# Mutations in a nanobody modelled against a Geminicoccus response regulator

Target, a Geminicoccus response regulator (possibly a single domain of it): MRTTGRSTWLEGARVFIADDEVLIAFDLEATFQSVGAQVVGPWFTLPEALASAQRDHIDVAVLDFRLGTETTEPVAHLLMKRQIPFLFYSGQRLPELLSCRGHVLVEKPAMNDCLVQAVARLMPSP

Starting nanobody (VHH): QVQLQESGGGLEQPGGSLRLSCATSGVISGIRATGWYRQAPGKQRELVATFLSDGRTEYADFVEGRFTISRDNAKNTVYLQMNGLRPEDTAVYYCHAAVRRPGRPYSEHYWGQGTQVTVSS

Folding the sequences together gives this model.
């Protein structure tokens, strides 16, 4: 019988990260690697994020709402079409249009355990 | 493989200056960021400054304008000019590079051996 904790379900998972603040992006990368995930990215610009979201194998995604002056809405829409779950990790309130399946807002800064659990809750059960 | 070699650490007085150097060598194509982290005893390693391949720079808030990161492309070397040193800046400073290889969706991270910076009171 498995425990109810979901953080172990990120072992081997490919976690996509898009965030243009390098300090935050690399901290996120280290956080998910510490629980056994592989990080896709991190991506600092919208063109990079879109190219990766189009072609790469991704199990779950963590998106800042903004990359520079642009939003990650195009990335979110592409992930939804691919049925890839995601959440937003942002210091801004999100528009209601992005409240579809996979919408979770985690405000910056968040404790690493809190963010890991939020991402793990998006993963399907093994 | 990317190799990173730091130099320039040492002992300094409050208000003093040091310049750290990080020479990069090996397979350096695909470097997306080169920068400096520091780790004081009992603390987590933290980003100090980074130089992105597109020319942008980022600094941690605690730098407060006292440090400047720069790159000499001809020498494949990144510098951290540290002015206005404080006792709180005492730490081992590590050069870091993040590399993306063609066809790979993940980053490879390389670290130098570290150089000690000590600011006495």
């Amino acid at each position: 019988m498995r425990t109810t904790g979901r953080s172990t379900w990120l072992e081997g998972a490919r976690v996509f990260i898009a965030d243009d603040e390098v300090l935050i992006a690399f901290d996120l990368e280290a956080t998910f690697q510490s629980v056994g995930a592989q990080v896709v990215g991190p991506w600092f610009t919208l063109p990079e994020a879109l190219a990766s979201a189009q072609r790469d194998h991704i199990d779950v995604a963590v998106l800042d709402f903004r990359l520079g002056t642009e939003t990650t809405e195009p990335v979110a829409h592409l992930l939804m079409k691919r049925q890839i779950p995601f959440l937003f990790y942002s210091g801004q309130r999100l528009p209601e249009l992005l409240s579809c399946r996979g919408h979770v807002l985690v405000e910056k800064p968040a404790m690493n355990d809190c963010l890991v659990q939020a991402v793990a809750r998006l993963m399907p059960s093994p | 493989q990317v190799q990173l070699q730091e130099s320039g650490g040492g002992l300094e007085q409050p208000g003093g200056s040091l310049r750290l150097s990080c020479a990069t060598s090996g397979v350096i194509s695909g470097i997306r960021a080169t920068g400096w982290y520091r780790q004081a005893p009992g603390k987590q390693r933290e980003l100090v400054a980074t130089f992105l391949s597109d020319g942008r720079t980022e600094y941690a808030d605690f730098v407060e304008g006292r440090f400047t990161i720069s790159r000499d492309n001809a020498k494949n070397t990144v510098y951290l000019q540290m002015n206005g040193l404080r006792p709180e800046d005492t730490a081992v400073y590590y050069c870091h590079a993040a590399v993306r290889r063609p066809g790979r969706p993940y980053s490879e991270h390389y670290w130098g051996q570290g150089t000690q910076v000590t600011v006495s009171s």

The target site comprised a helical face (V22, L23, F26, E29), the acidic loop before it (D20, E21), and a strand and loop spanning V39 to T45, flanked by R14, E48 and D56. The nanobody's CDR2 sat against target V22, CDR1 reached F44, and CDR3 covered F26 and the stretch around G41. Numbering is sequential along each chain and follows no antibody scheme.

All structures and binding outcomes were in silico predictions, judged by a model's interface score, and none was measured.

## Candidate 1: E58Q and P105S

In CDR2, E58 touched target E21 and V22 and hydrogen-bonded to the backbone of V22 and L23. In CDR3, P105 rested on target V40 and D56 and paired with the G41 backbone. The candidate was predicted to bind far better than the start, and both mutations were kept.

Q58 bonded to the backbone of target D20 and V22. S105 retained the G41 pairing, bonded to target R14 and touched W43, while binder S107 lost its bond to G41. Removing a negative charge beside the acidic loop may have helped, but neither mutation was tested alone.

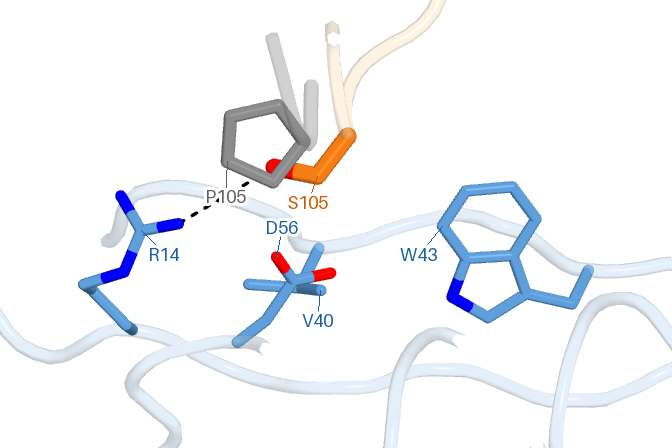
P105S with target R14, V40, W43 and D56; close-ups show the old side chain gray, the new one orange and target residues blue. The close-ups each come from a single predicted structure, whose polar contacts are dashed; a bond that most other predictions lack is treated as absent in the text.

## Candidate 2: R56L

R56 in CDR2 formed a salt bridge with target D20 and a hydrogen bond to the F44 backbone. With leucine, the modelled interaction became much weaker. L56 made no stable contact, suggesting that those polar links mattered.

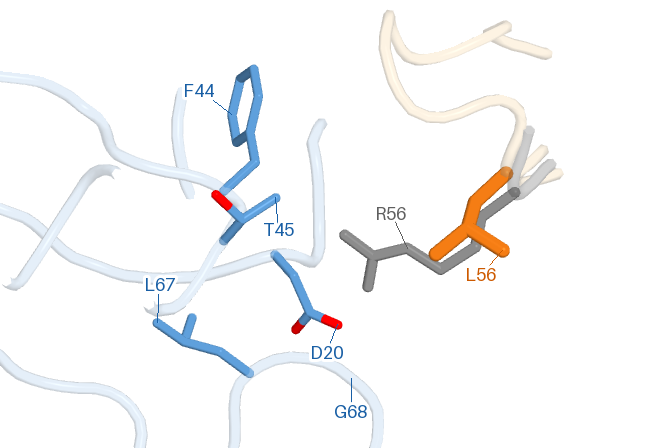
R56L with target D20, F44 and T45.

## Candidate 3: Q58R and S107Y

Q58 bonded to the backbone of target D20 and V22, while S107 in CDR3 only grazed target E29, G41 and P42. The prediction was essentially unchanged, and candidate 1 remained the best design so far.

R58 touched V22 without the backbone bonds, and Y107 lay against target F26, G41 and P42. Binder S105 switched its bond from target R14 to D56, and binder H96 left F26. Gains and losses may have cancelled.

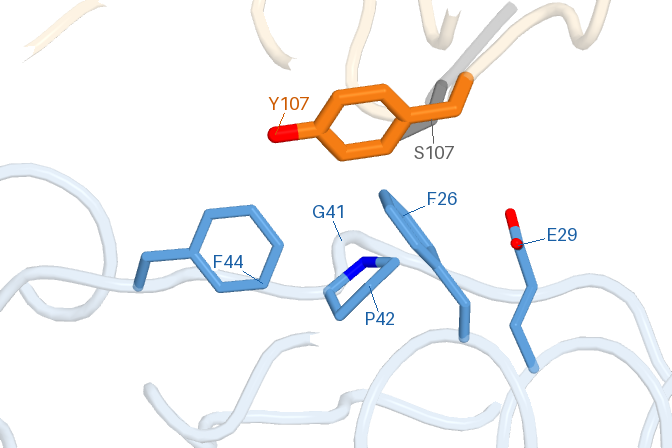
S107Y with target F26, G41 and P42.

## Candidate 4: L52V and R56H

L52 in CDR2 contacted target V22 and F44, and R56 linked target D20 to the F44 backbone. This pair came out far behind in the prediction. V52 reached only V22, and H56 scarcely met D20. Losing arginine could suffice to explain the result, so valine's effect remained unclear.

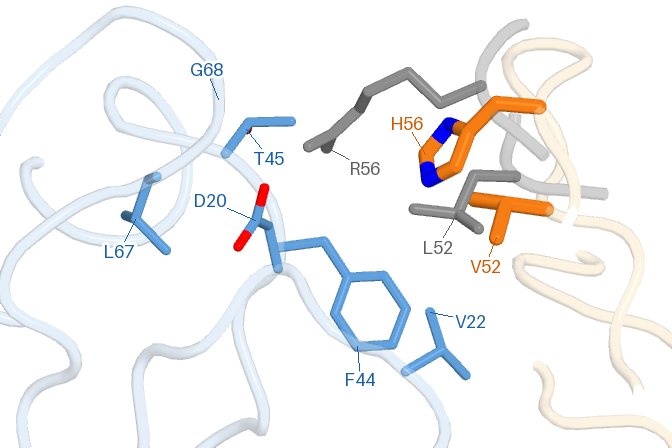
L52V and R56H with target D20, V22 and F44.

## Candidate 5: R56I and R100Q

R56 held target D20 and F44, while R100 in CDR3 leaned on target W43. The candidate was inferior to candidate 1 by the score. Q100 preserved the W43 contact but I56 had no lasting partner, again pointing to position 56 as the likely cause.

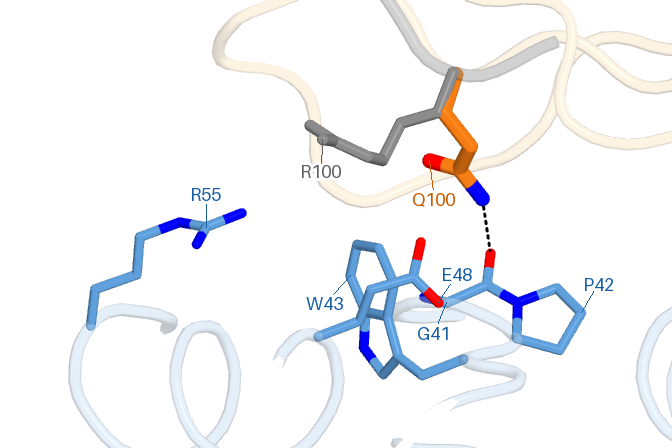
R100Q with target G41, P42 and W43.

## Candidate 6: R32Q and Y106D

R32 in CDR1 touched target F44 and formed a salt bridge with E48; Y106 in CDR3 brushed target V39 and G41. Predicted binding improved, and this became the best design so far.

Q32 kept the F44 contact without the salt bridge, and D106 stayed peripheral. The contacts did not explain the gain, although they suggested that the bridge was dispensable.

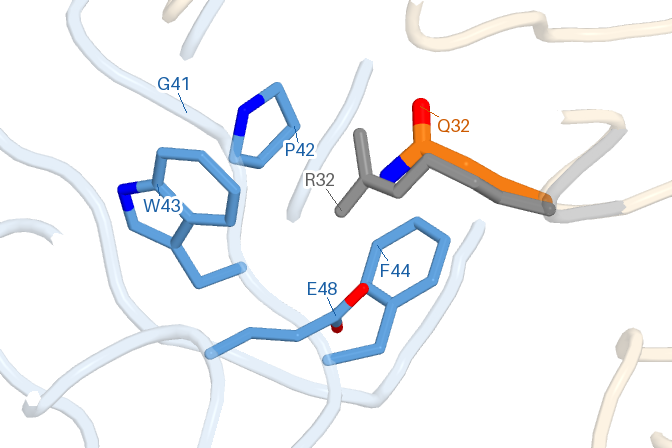
R32Q with target F44 and E48.

## Candidate 7: L52Q

L52 sat against target V22. Its replacement was predicted to bind worse than candidate 6. Q52 still touched V22, while binder Q58 gained contact with target E21 and binder S105 lost target V40. A polar amide probably suited the nonpolar valine less well.

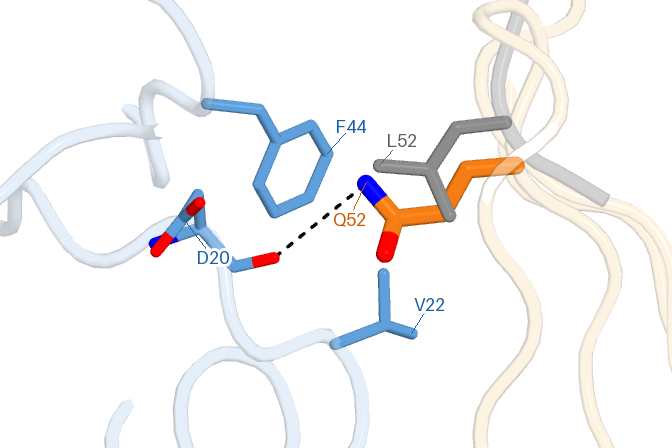
L52Q with target D20, V22 and F44.

## Candidate 8: R56W

R56 still paired with target D20 and the F44 backbone. Tryptophan proved far inferior by the score. W56 found no consistent contact, so bulk apparently could not replace arginine's charge and hydrogen bonding.

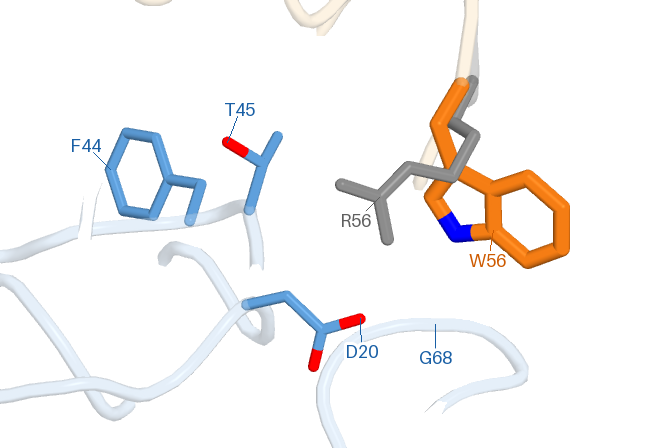
R56W with target D20, F44 and T45.

## Candidate 9: Q58N and S105P

Q58 bonded to the backbone of target D20 and V22; S105 bonded to target R14 and G41 and touched V40. The modelled interaction weakened sharply.

N58 touched V22 but made neither backbone bond, plausibly because it was one carbon shorter. The restored proline contacted target V40 and D56 and kept the G41 pairing, but not the R14 bond. The two effects could not be separated.

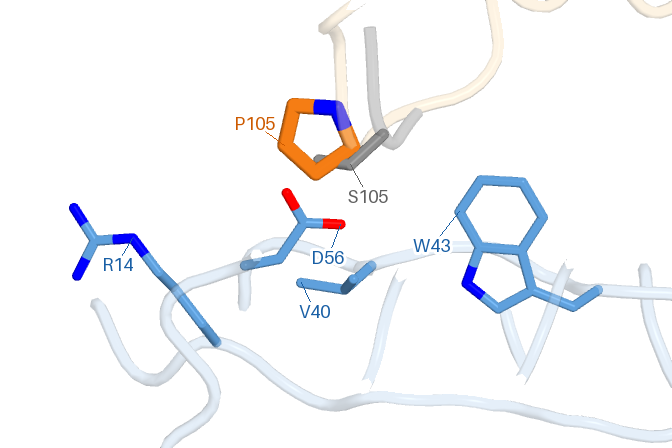
S105P with target R14, V40 and D56.

## Candidate 10: H96M and R104L

In CDR3, H96 rested against target F26, and R104 skimmed target W43. The candidate fell far behind in the prediction. The nanobody could not be placed reliably on the target, leaving no new contacts to interpret.

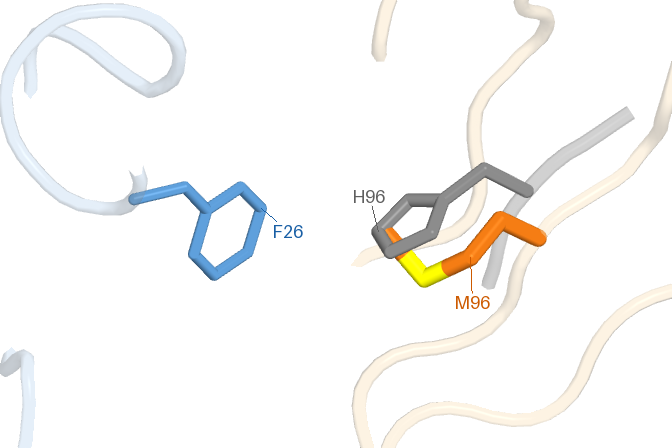
H96M with target F26.

## Candidate 11: H96V

Here H96, a neighbour of target F26, was mutated alone. Binding was predicted to be much worse, and the binding geometry was again uncertain. Histidine's ring may have supported the F26 contact or the shape of CDR3.

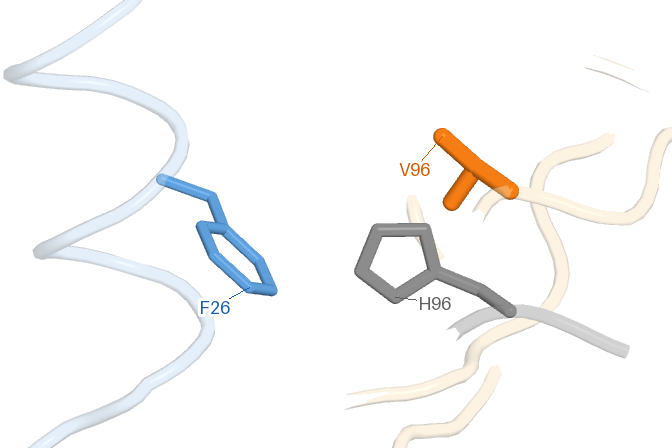
H96V with target F26.

## Candidate 12: Q58K and A98Q

Q58 engaged the backbone of target D20 and V22, and A98 in CDR3 lay against target F26. By the score, the result was greatly inferior.

The nanobody adopted a different pose. K58 met target F26 and formed a salt bridge with E29, while Q98 touched target E21 and V22 and bonded to the V22 backbone. One or both side chains may have fitted the original arrangement poorly.

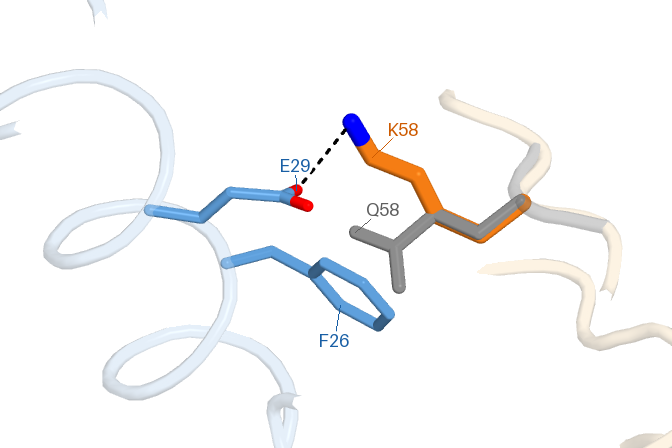
Q58K with target F26 and E29, the old binder superimposed on the new pose.

## Candidate 13: Q32L

Q32 contacted target F44. The modelled interaction stayed about level, and candidate 6 was retained. L32 also touched F44, and binder S105 picked up target W43. Position 32 seemed to accept polar and nonpolar side chains alike.

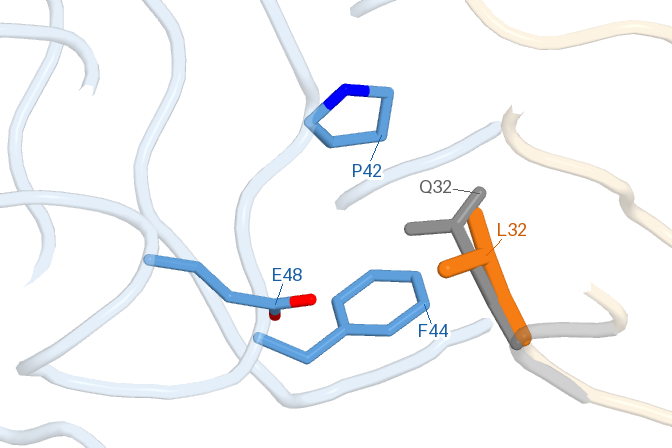
Q32L with target P42, F44 and E48.

## Candidate 14: D54I and S105W

D54 in CDR2 hardly reached target T45, while S105 engaged target R14, V40 and G41. The candidate came out behind in the prediction.

I54 settled against T45, and W105 covered target R14, V39 and V40, keeping the bond to G41 but not to R14. Binder Q58 and S107 also gained contacts, but binder R56 lost its bond to the target F44 backbone. The lost bonds may have outweighed the added packing.

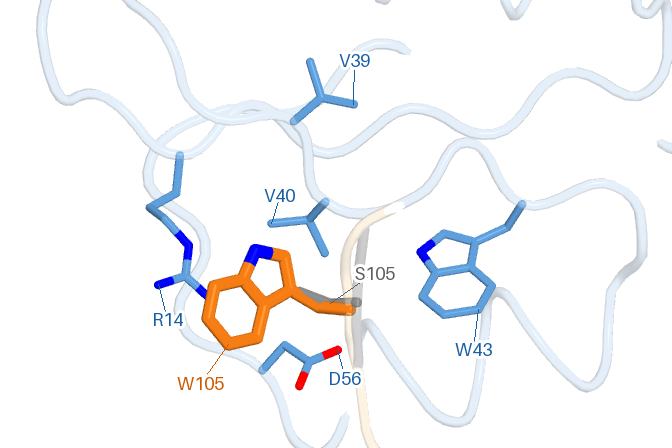
S105W with target R14, V39 and V40.

## Candidate 15: T50L and S105M

T50 in CDR2 touched target V22, and S105 met target R14, V40 and G41. A much weaker interaction was modelled.

L50 still touched V22. M105 kept the G41 pairing and lay against target R14, V40 and D56, without the R14 bond. Crowding at position 50 was a possible cause, but neither mutation was isolated.

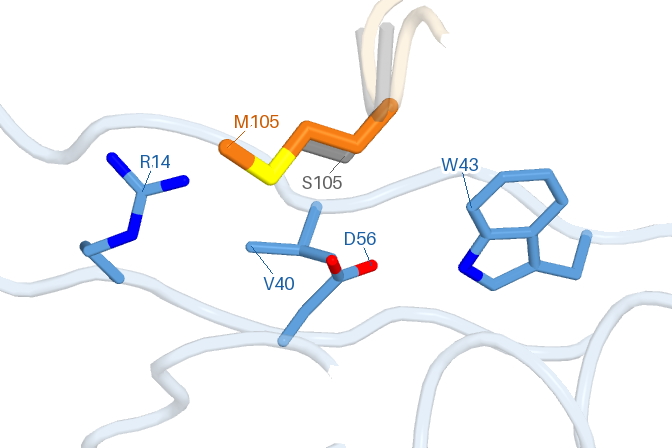
S105M with target R14, V40 and D56.

## Candidate 16: R104D

R104 made only glancing contact with target W43. The charge reversal was predicted to bind worse. D104 was equally peripheral, so the contacts offered no explanation; longer-range repulsion from the site's acidic residues was one possibility.

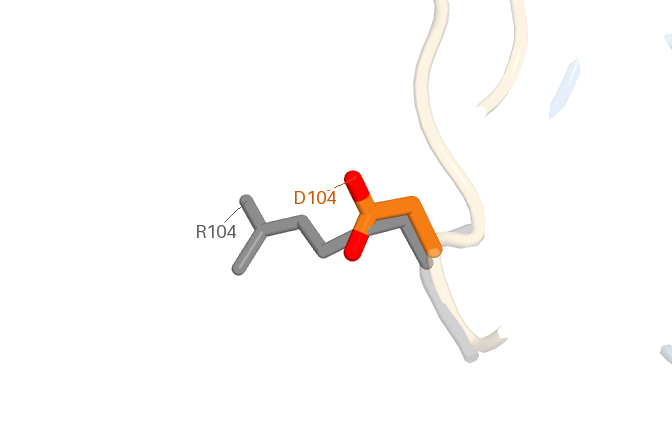
R104D, with no target residue close enough to be drawn.

## Candidate 17: L52G and S105M

L52 leaned on target V22, and S105 contacted target R14, V40 and G41. The pair trailed candidate 6 by a wide margin in the prediction. G52 lost hold of the target, and M105 behaved as in candidate 15. Uncovering V22 probably contributed, though methionine may have shared the cost.

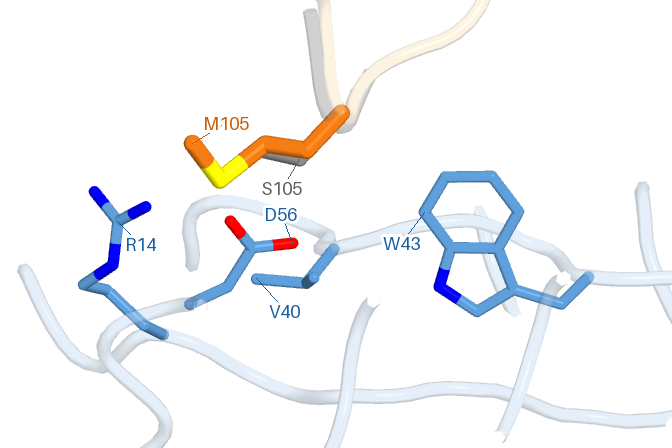
S105M with target R14, V40, W43 and D56.

## Candidate 18: S107L

S107 lay just within reach of target E29, G41 and P42. Leucine was superior by the score and was kept.

L107 packed against target F26 and P42. Binder R100 lost its contacts with target G41, and binder S105 traded its R14 bond for contact with target W43. Covering the two nonpolar rings of F26 and P42 likely outweighed those losses.

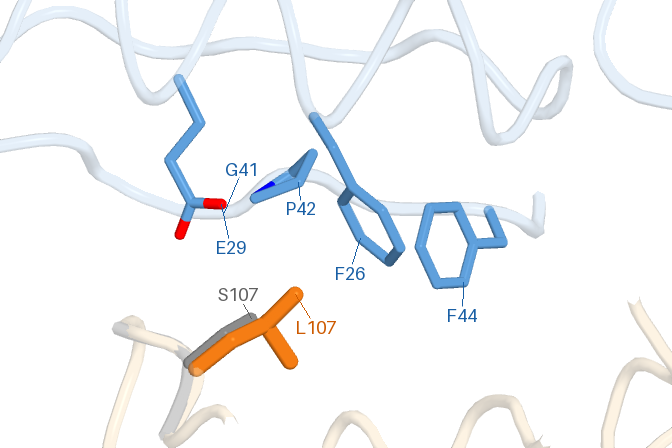
S107L with target F26, E29, G41 and P42.

## The design with R32Q, E58Q, P105S, Y106D and S107L

Candidate 18 was the best overall. It had a confidently modelled interface and was predicted to bind far better than the starting nanobody.

Final sequence: QVQLQESGGGLEQPGGSLRLSCATSGVISGIQATGWYRQAPGKQRELVATFLSDGRTQYADFVEGRFTISRDNAKNTVYLQMNGLRPEDTAVYYCHAAVRRPGRSDLEHYWGQGTQVTVSS

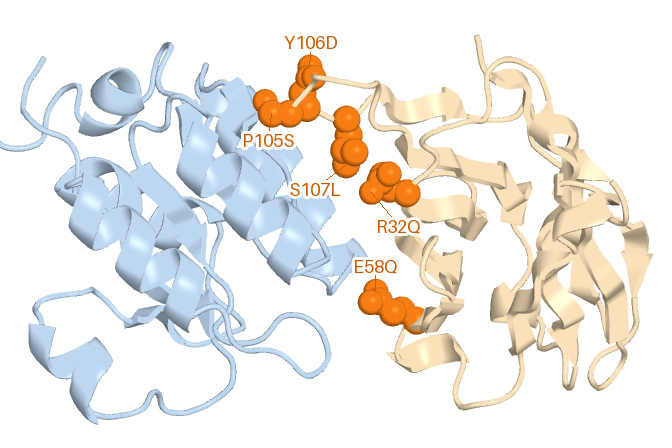
The final complex, with the target pale blue, the binder pale orange and side chains that differ from the start as orange spheres.

At the target's acidic loop, the predictions favored specific polar contacts: arginine at binder position 56 to link target D20 with the F44 backbone, and glutamine at 58 to reach the backbone of D20 and V22. The case for glutamine was less certain, since position 58 was never changed alone.

On the helix, they favored close packing, with binder T50 and L52 on target V22 and framework L47 on target L23. Binder H96, A98, L107 and H109 surrounded target F26, and H109 also bonded to E29, although neither L47 nor H109 was varied. Along the strand and loop, the favored designs had a small serine at binder position 105, paired with the target G41 backbone; its bond to R14 appeared optional. Binder R100 covered target W43, and either glutamine or leucine at binder position 32 served against F44.

The predictions disfavored replacing binder R56 or H96, making position 52 polar, and making 104 acidic. Smaller residues at 52 and larger ones at 50, 98 or 105 also fared poorly, though only in paired mutations. Added hydrophobic bulk was favored at binder position 107, where leucine reached both target F26 and P42.